# Fitting a helical minibinder to a Myxococcota hydrolase

The site on this hydrolase from Myxococcota posed a mixed chemical problem: leucines and aromatic rings lay among charged side chains, many on loops. A binder had to cover the greasy parts without stranding a charge away from water. All structures here were computed, and every outcome came from comparing modelled interfaces rather than from measurement.

Target sequence: MKLVPANSVLVLVDIQERLVAAMSDERERVVKNAAILAEAADLLEIPVLVSEQYPRGLGGTVPALAAKLPESARVVKKVEFDACTNDAFRKALGAIGRSQVVLAGMEAHICVYQTARGLAAAGHEVHVPHDATCSRRLDHREQARGLWSAVGATPSITETVLFDWLGKAGGDAFKTISKLIR

Starting binder, 93 residues: HHLRVSEEGQAELRRRTDRFVDEVDAAVESGDADAMERRLRAAEELREEVQDFYDAARRLGAPDAMIREAGLLIFTIDVMMAYLRRELRRVRQ

Predicted structure:
């Protein structure tokens, strides 16, 4: 189904300093695309929810992404792989009250997959831009797309998400977002 | 050499894992391949101890939170090992 800004929430999973440092060569692309999604979400007034896995051990959200988060973004610290099993995350998501979730982050085959499964089981329409996900191993990220599909999530692309949100060419939002993806 | 399945044992493993994370950061910042290799060997030993604690906690029916934290520590150590291996390859180029 088409993504609509008014129905959407952006969920960024565990894009943290030490996790990123351990990721495959796709890590730079993932940080870039997550930042683009966050900037677009800010521009389009789409809520942003961020999870951090054990930040004492794995560090905080990387500065390049943190700098692009809207001021209203919520950051939830968790120890669960499936963010949906964390009480603070569930409460924040429920307060946001959006049916369409754009889900990005790492690892594609662990926290992203399990959270996609939890969100879909809870009745959310889940879209996962594959080029805003990575894993420590490329073959794990390759297989993760099939795992997302198997639980009812839609494997997507960052640009696909952005153009659904925009809906049409022209206007200030289109000009701004087009510059980000060039 | 196994820590007892208890709140004290759990806290000790957490402290050792947190210290190990700091030591890995220091080793990587130094650029010293030998220091990074020593941290990698230390990681294998620590991981084995946390794994033994995890397995014992499950066997003994410890609280879910204790088992979950041990699993989290194992995951954290595995991430740090992957980080060390990547940095070692980079330094050796």

The binder's first helix (positions 14 to 25 below) faced the target's Arg18, Tyr54 and Arg56. Its third helix (positions 68 to 86) ran from the target's Phe81 past Leu19 and Leu58 to the loop around Ser24.

## R14F, V79D and A82W

The binder's Arg14 grazed the target's Tyr54, its Val79 rested against Leu19 and Leu58, and its Ala82 met Arg136. Together, these mutations were predicted to weaken binding severely. The mutant could not be placed reliably, so its contacts were unknown. A carboxylate against leucines is a plausible cause, but the three changes were not separated.

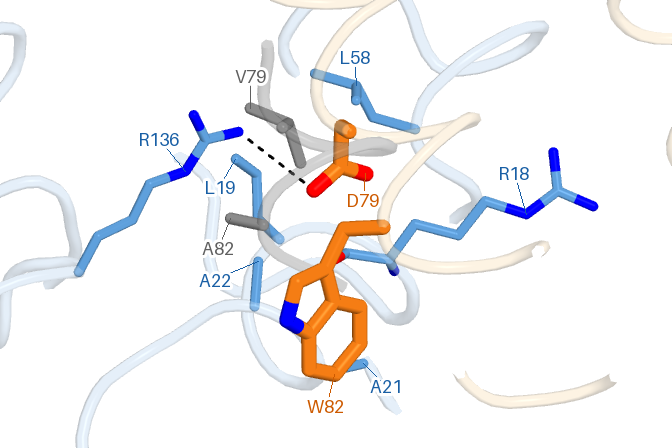
V79D and A82W near the target's Leu19, Leu58 and Arg136, with old side chains gray, new ones orange and target residues blue. Only one of the repeated predictions is pictured each time, with dashes for its possible hydrogen bonds; only those that persist from model to model count as bonds in the text.

## D18N, D25M and F75L

The binder's Asp18 hydrogen-bonded to the target's Tyr54 and paired with Arg56, while its Asp25 paired with Arg18. Its Phe75 lay among the target's Leu19, Leu58 and Phe81. The mutant was expected to hold on more loosely than the starting design. Asn18 kept the hydrogen bond, but both salt bridges disappeared, and Leu75 reached only Phe81. Lost charge pairing, poorer filling or both could have been responsible.

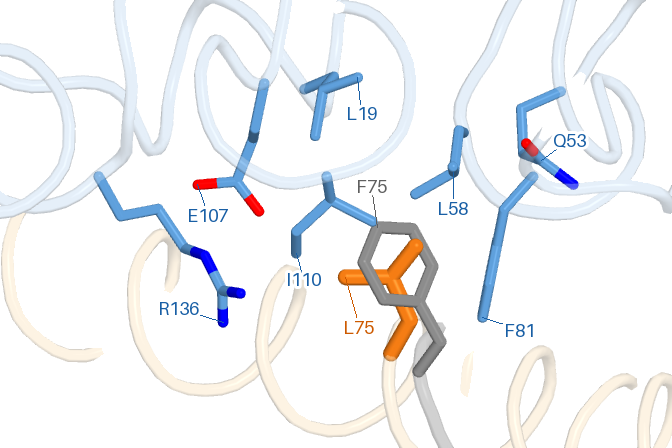
F75L with the target's Leu19, Leu58 and Phe81.

## F75W

Here only the binder's Phe75 changed, between the target's Leu19, Leu58 and Phe81. Predicted binding went up, making this the best design so far. Trp75 kept those neighbors, reached Gln53 and hydrogen-bonded to Glu107. The indole probably suited a hydrophobic pocket that also held a carboxylate, offering both a broad ring and an NH donor.

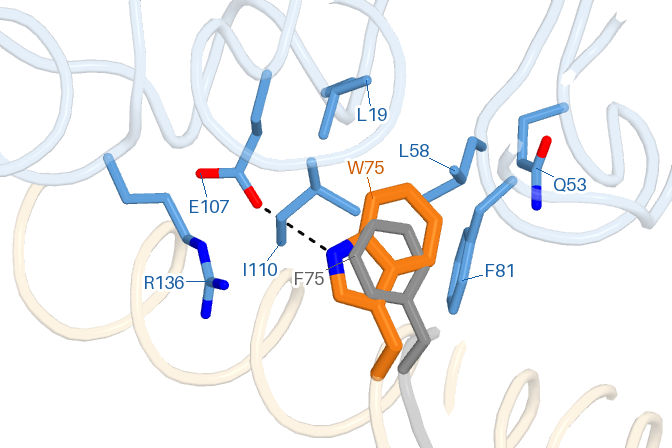
F75W with the target's Leu19, Gln53, Leu58, Phe81 and Glu107.

## L72F, D78M and Y83I

The binder's Leu72 contacted the target's Gln53, Tyr54 and Val79, its Asp78 brushed Arg136, and its Tyr83 covered Ala21 and Ala22. Modelled binding was comparable to the best design so far, and the mutations were dropped. Phe72 traded Gln53 for Phe81, Met78 stayed peripheral, and Ile83 added Arg18. The binder's Arg86 lost its salt bridge to the target's Asp25, so gains and losses may have cancelled.

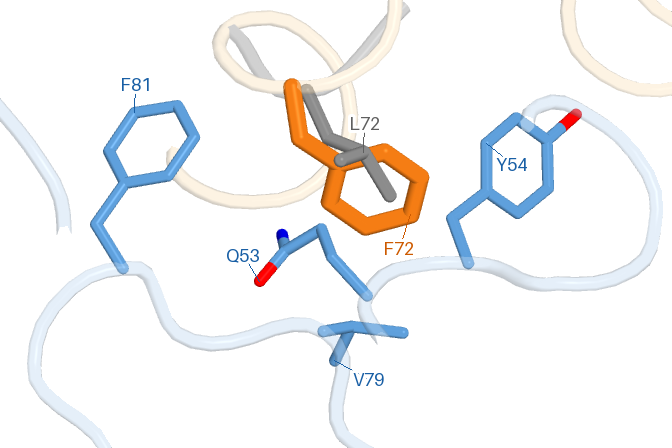
L72F with the target's Gln53, Tyr54, Val79 and Phe81.

## R14W, W75Y and D78Q

The binder's Arg14 and Asp78 only skimmed the target, whereas Trp75 occupied the pocket and bonded to the target's Glu107. This combination left predicted binding about where it was, and was not kept. Tyr75 preserved the hydrogen bond and touched Phe81 and Ile110, though no longer the leucines. Trp14 settled against the target's Tyr54, which the binder's Leu72 and Leu73 left. A phenol apparently could serve as the donor too.

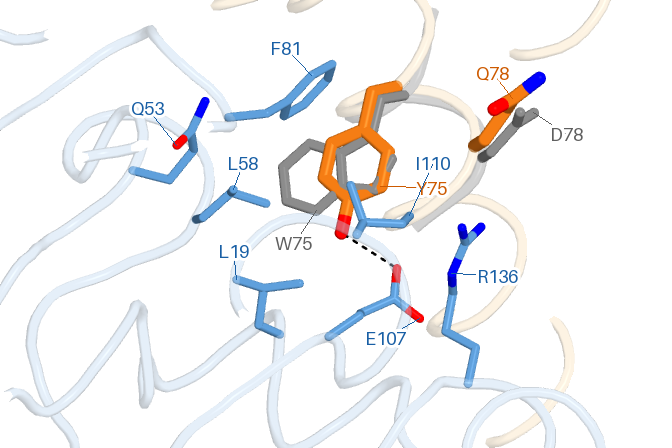
W75Y and D78Q with the target's Phe81, Glu107, Ile110 and Arg136.

## Y83R

The binder's Tyr83 lay across the target's Ala21 and Ala22. After Y83R, the model predicted a tighter hold, and this became the best design so far. Arg83 kept both alanine contacts despite approaching the like charge of the target's Arg18. Meanwhile the binder's Asp22 gained a salt bridge to Arg18, and its Arg86 settled against the target's Ala22 and Met23. The benefit may have come from these neighboring adjustments.

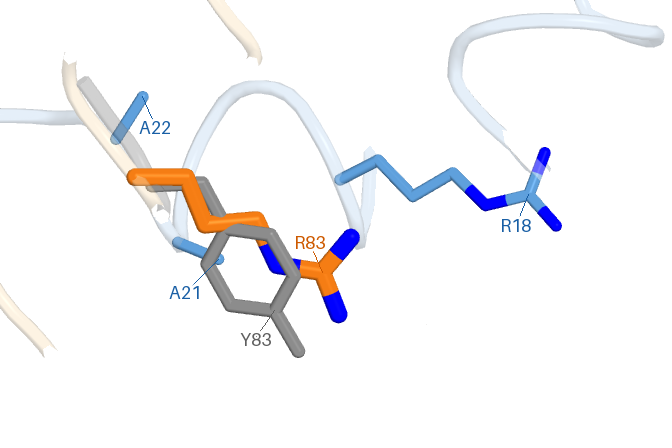
Y83R with the target's Arg18, Ala21 and Ala22.

## D18H

The binder's Asp18 hydrogen-bonded to the target's Tyr54 and lay against Arg56. With histidine there, computed binding fell sharply. His18 retained both partners, but the binder's Trp75 lost its bond to Glu107, and its Val21 and Leu72 lost Gly57 and Gln53, respectively. A bulkier, largely neutral ring may have suited the neighborhood of Arg56 poorly and shifted the binder.

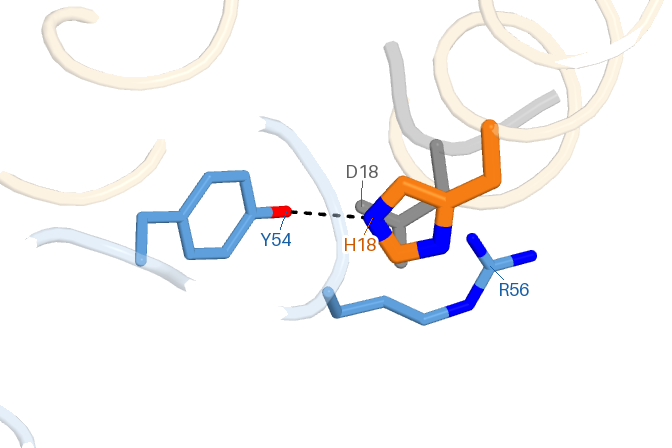
D18H with the target's Tyr54 and Arg56.

## R68L

The binder's Arg68 had no persistent partner on the target. The leucine mutant showed reduced binding in the model, although Leu68 gained a contact with the target's Val79. One possibility is that the arginine had offered a loose attraction to the target's nearby Glu80.

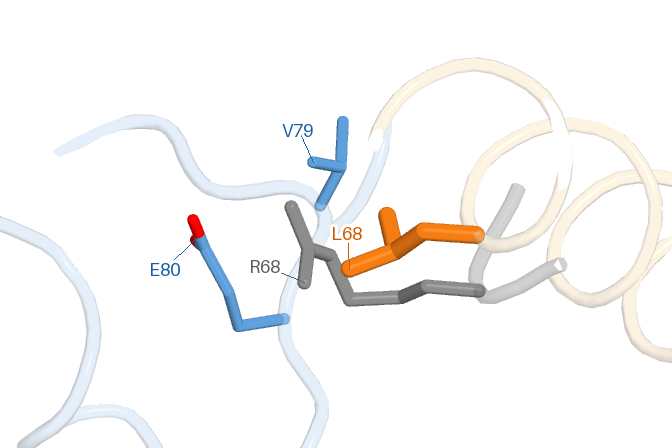
R68L with the target's Val79 and Glu80.

## R83E

The binder's Arg83 rested on the target's Ala21 and Ala22, close to the positive Arg18. Reversing its charge was predicted to worsen binding greatly. Glu83 did form a salt bridge with Arg18, but the binder's Asp22 lost its own, and its Val21 also lost contact with that arginine. The new acid perhaps competed for a residue that the first helix was already using.

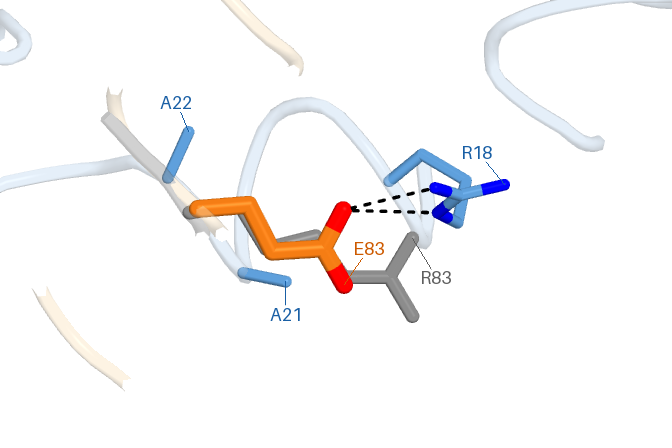
R83E with the target's Arg18, Ala21 and Ala22.

## R68Y

The binder's Arg68, still without a regular partner, was next changed to tyrosine. The expected grip was looser than in the best design so far. Tyr68 found no lasting contact either, so the contacts did not explain the result. As with leucine, however, a positive charge near the target's Glu80 had been removed.

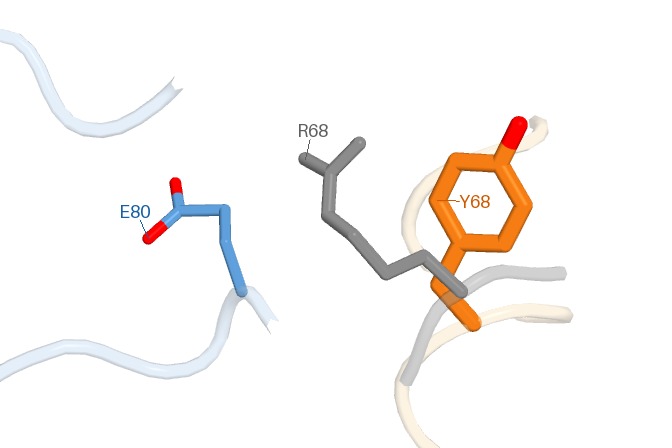
R68Y with the target's Glu80.

## G71W

The binder's Gly71 made only glancing contact with the target's Phe81. Predicted binding moved in neither direction, and glycine stayed. Trp71 did lie against Phe81, which suggested that there was room for a ring but little to gain from it.

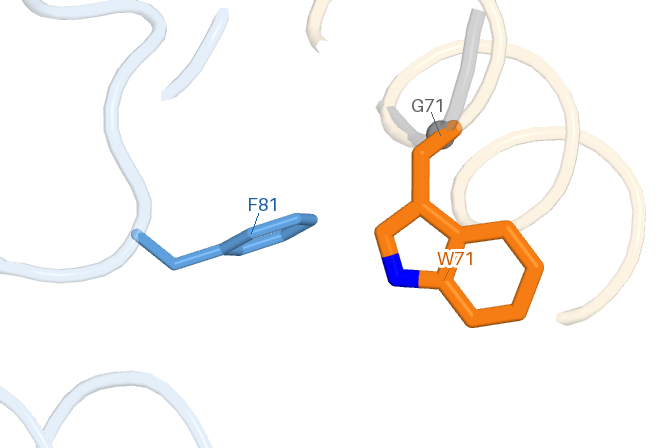
G71W with the target's Phe81.

## T76S

The binder's Thr76 sat against the target's Tyr54. Serine reduced modelled binding, although it still touched that ring. Threonine's extra methyl group probably gave a closer fit, a difference that the identity of the partner alone would not reveal.

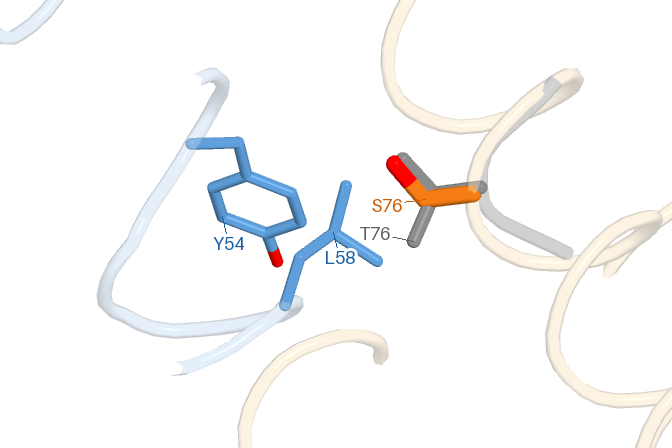
T76S with the target's Tyr54 and Leu58.

## G71A, L72V and W75Y

The binder's Gly71 skimmed the target's Phe81, its Leu72 met Gln53, Tyr54 and Val79, and its Trp75 filled the pocket by Glu107. These mutations together improved predicted binding, and all were carried into the best design so far. Ala71 and Val72 kept their predecessors' partners, while Tyr75 contacted Leu19, Leu58 and Phe81 and bonded to Glu107. The binder's Arg68 now formed a salt bridge with Glu80, and its Thr76 and Val79 regained Gly57 and Leu58, respectively. The helix may have seated better, but no single mutation could be credited, and W75Y had earlier been part of a neutral combination.

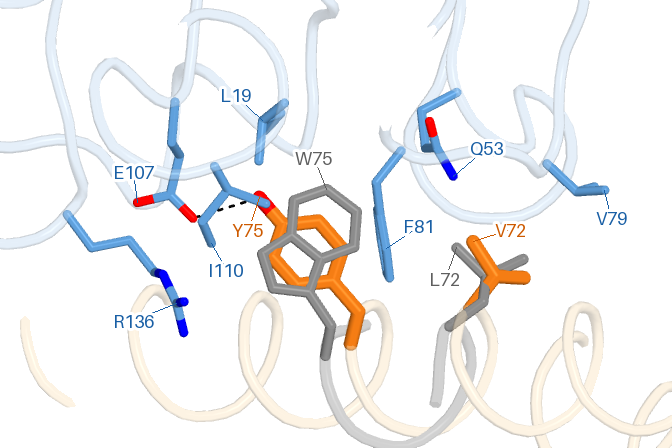
W75Y and L72V with the target's Leu19, Gln53, Val79, Phe81 and Glu107.

## V21Y

The binder's Val21 touched the target's Arg18 and Gly57. The tyrosine mutant was computed to hold about as tightly as the best design so far, and was set aside. Tyr21 kept the same partners, while the binder's Asp18 lost its bond to Tyr54 and its Asp22 lost the bridge to Arg56. Any benefit from the larger ring may have been offset.

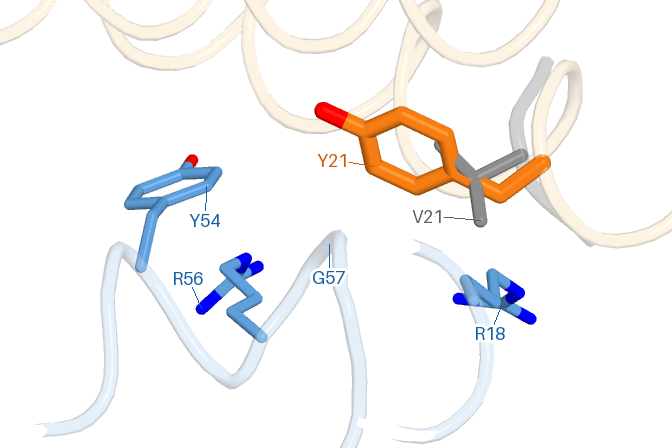
V21Y with the target's Arg18, Tyr54, Arg56 and Gly57.

## R14V, R68W and R83A

The binder's Arg14 brushed the target's Tyr54, its Arg68 paired with Glu80, and its Arg83 covered Ala21 and Ala22. Replacing all three sent predicted binding down. Val14 remained marginal, Trp68 lost the salt bridge, and Ala83 reached only Ala22. The binder's Asp18 and Asp22 also lost their polar links to Tyr54 and Arg56. The decline fitted the earlier results at position 68, though blame could not be apportioned.

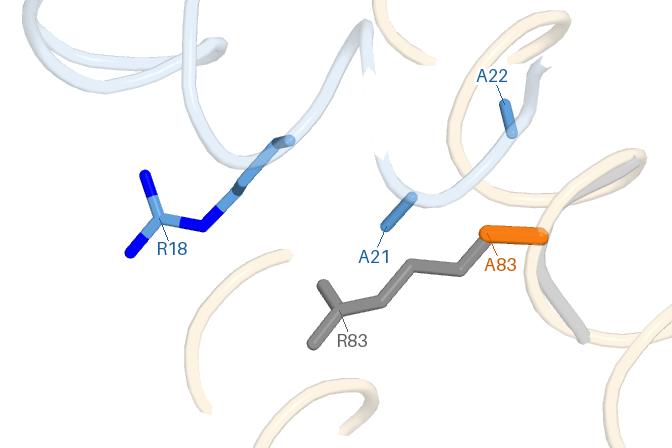
R83A with the target's Arg18, Ala21 and Ala22.

## The resulting design

The best design overall came from the G71A, L72V and W75Y mutant. It differed from the start by G71A, L72V, F75Y and Y83R, and was predicted to bind far better, with a confidently modelled interface.

Final binder sequence: HHLRVSEEGQAELRRRTDRFVDEVDAAVESGDADAMERRLRAAEELREEVQDFYDAARRLGAPDAMIREAAVLIYTIDVMMARLRRELRRVRQ

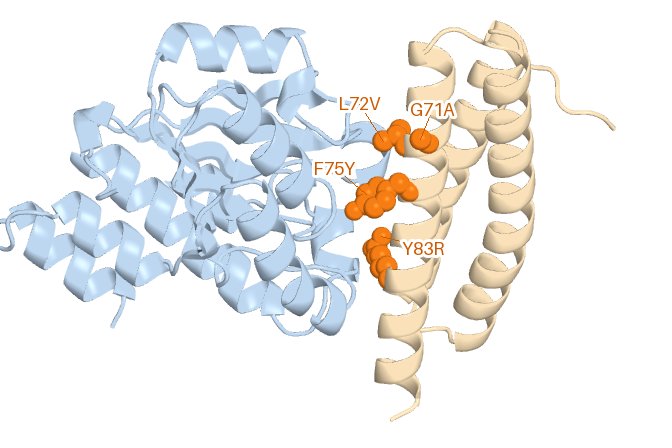
The final complex, with the target pale blue, the binder pale orange and side chains that differ from the start as orange spheres.

## What this target wants from a binder

The predictions favored an aromatic hydrogen-bond donor, tryptophan or tyrosine, at binder position 75, fitting among the target's Leu19, Leu58 and Phe81 and reaching Glu107. Around it, the best model used compact side chains: Ala71, Val72, Val79 and Thr76, the last preferred over serine. Leu73 and Met80 added nonpolar cover for the target's Tyr54 and Arg18.

Among the charged positions, the predictions favored aspartate at 18, beside the target's Tyr54 and Arg56, and arginine at both 68, near Glu80, and 83, over Ala21 and Ala22. The binder's Asp22, Asp25 and Arg86 also formed salt bridges, but were never changed individually.

The predictions argued against histidine at 18, glutamate at 83, hydrophobic or aromatic replacements at 68 and, less certainly, an acid at 79. Extra bulk at 21 or 71 brought no predicted gain, and an added contact was no guarantee of improvement, particularly when existing ones were lost.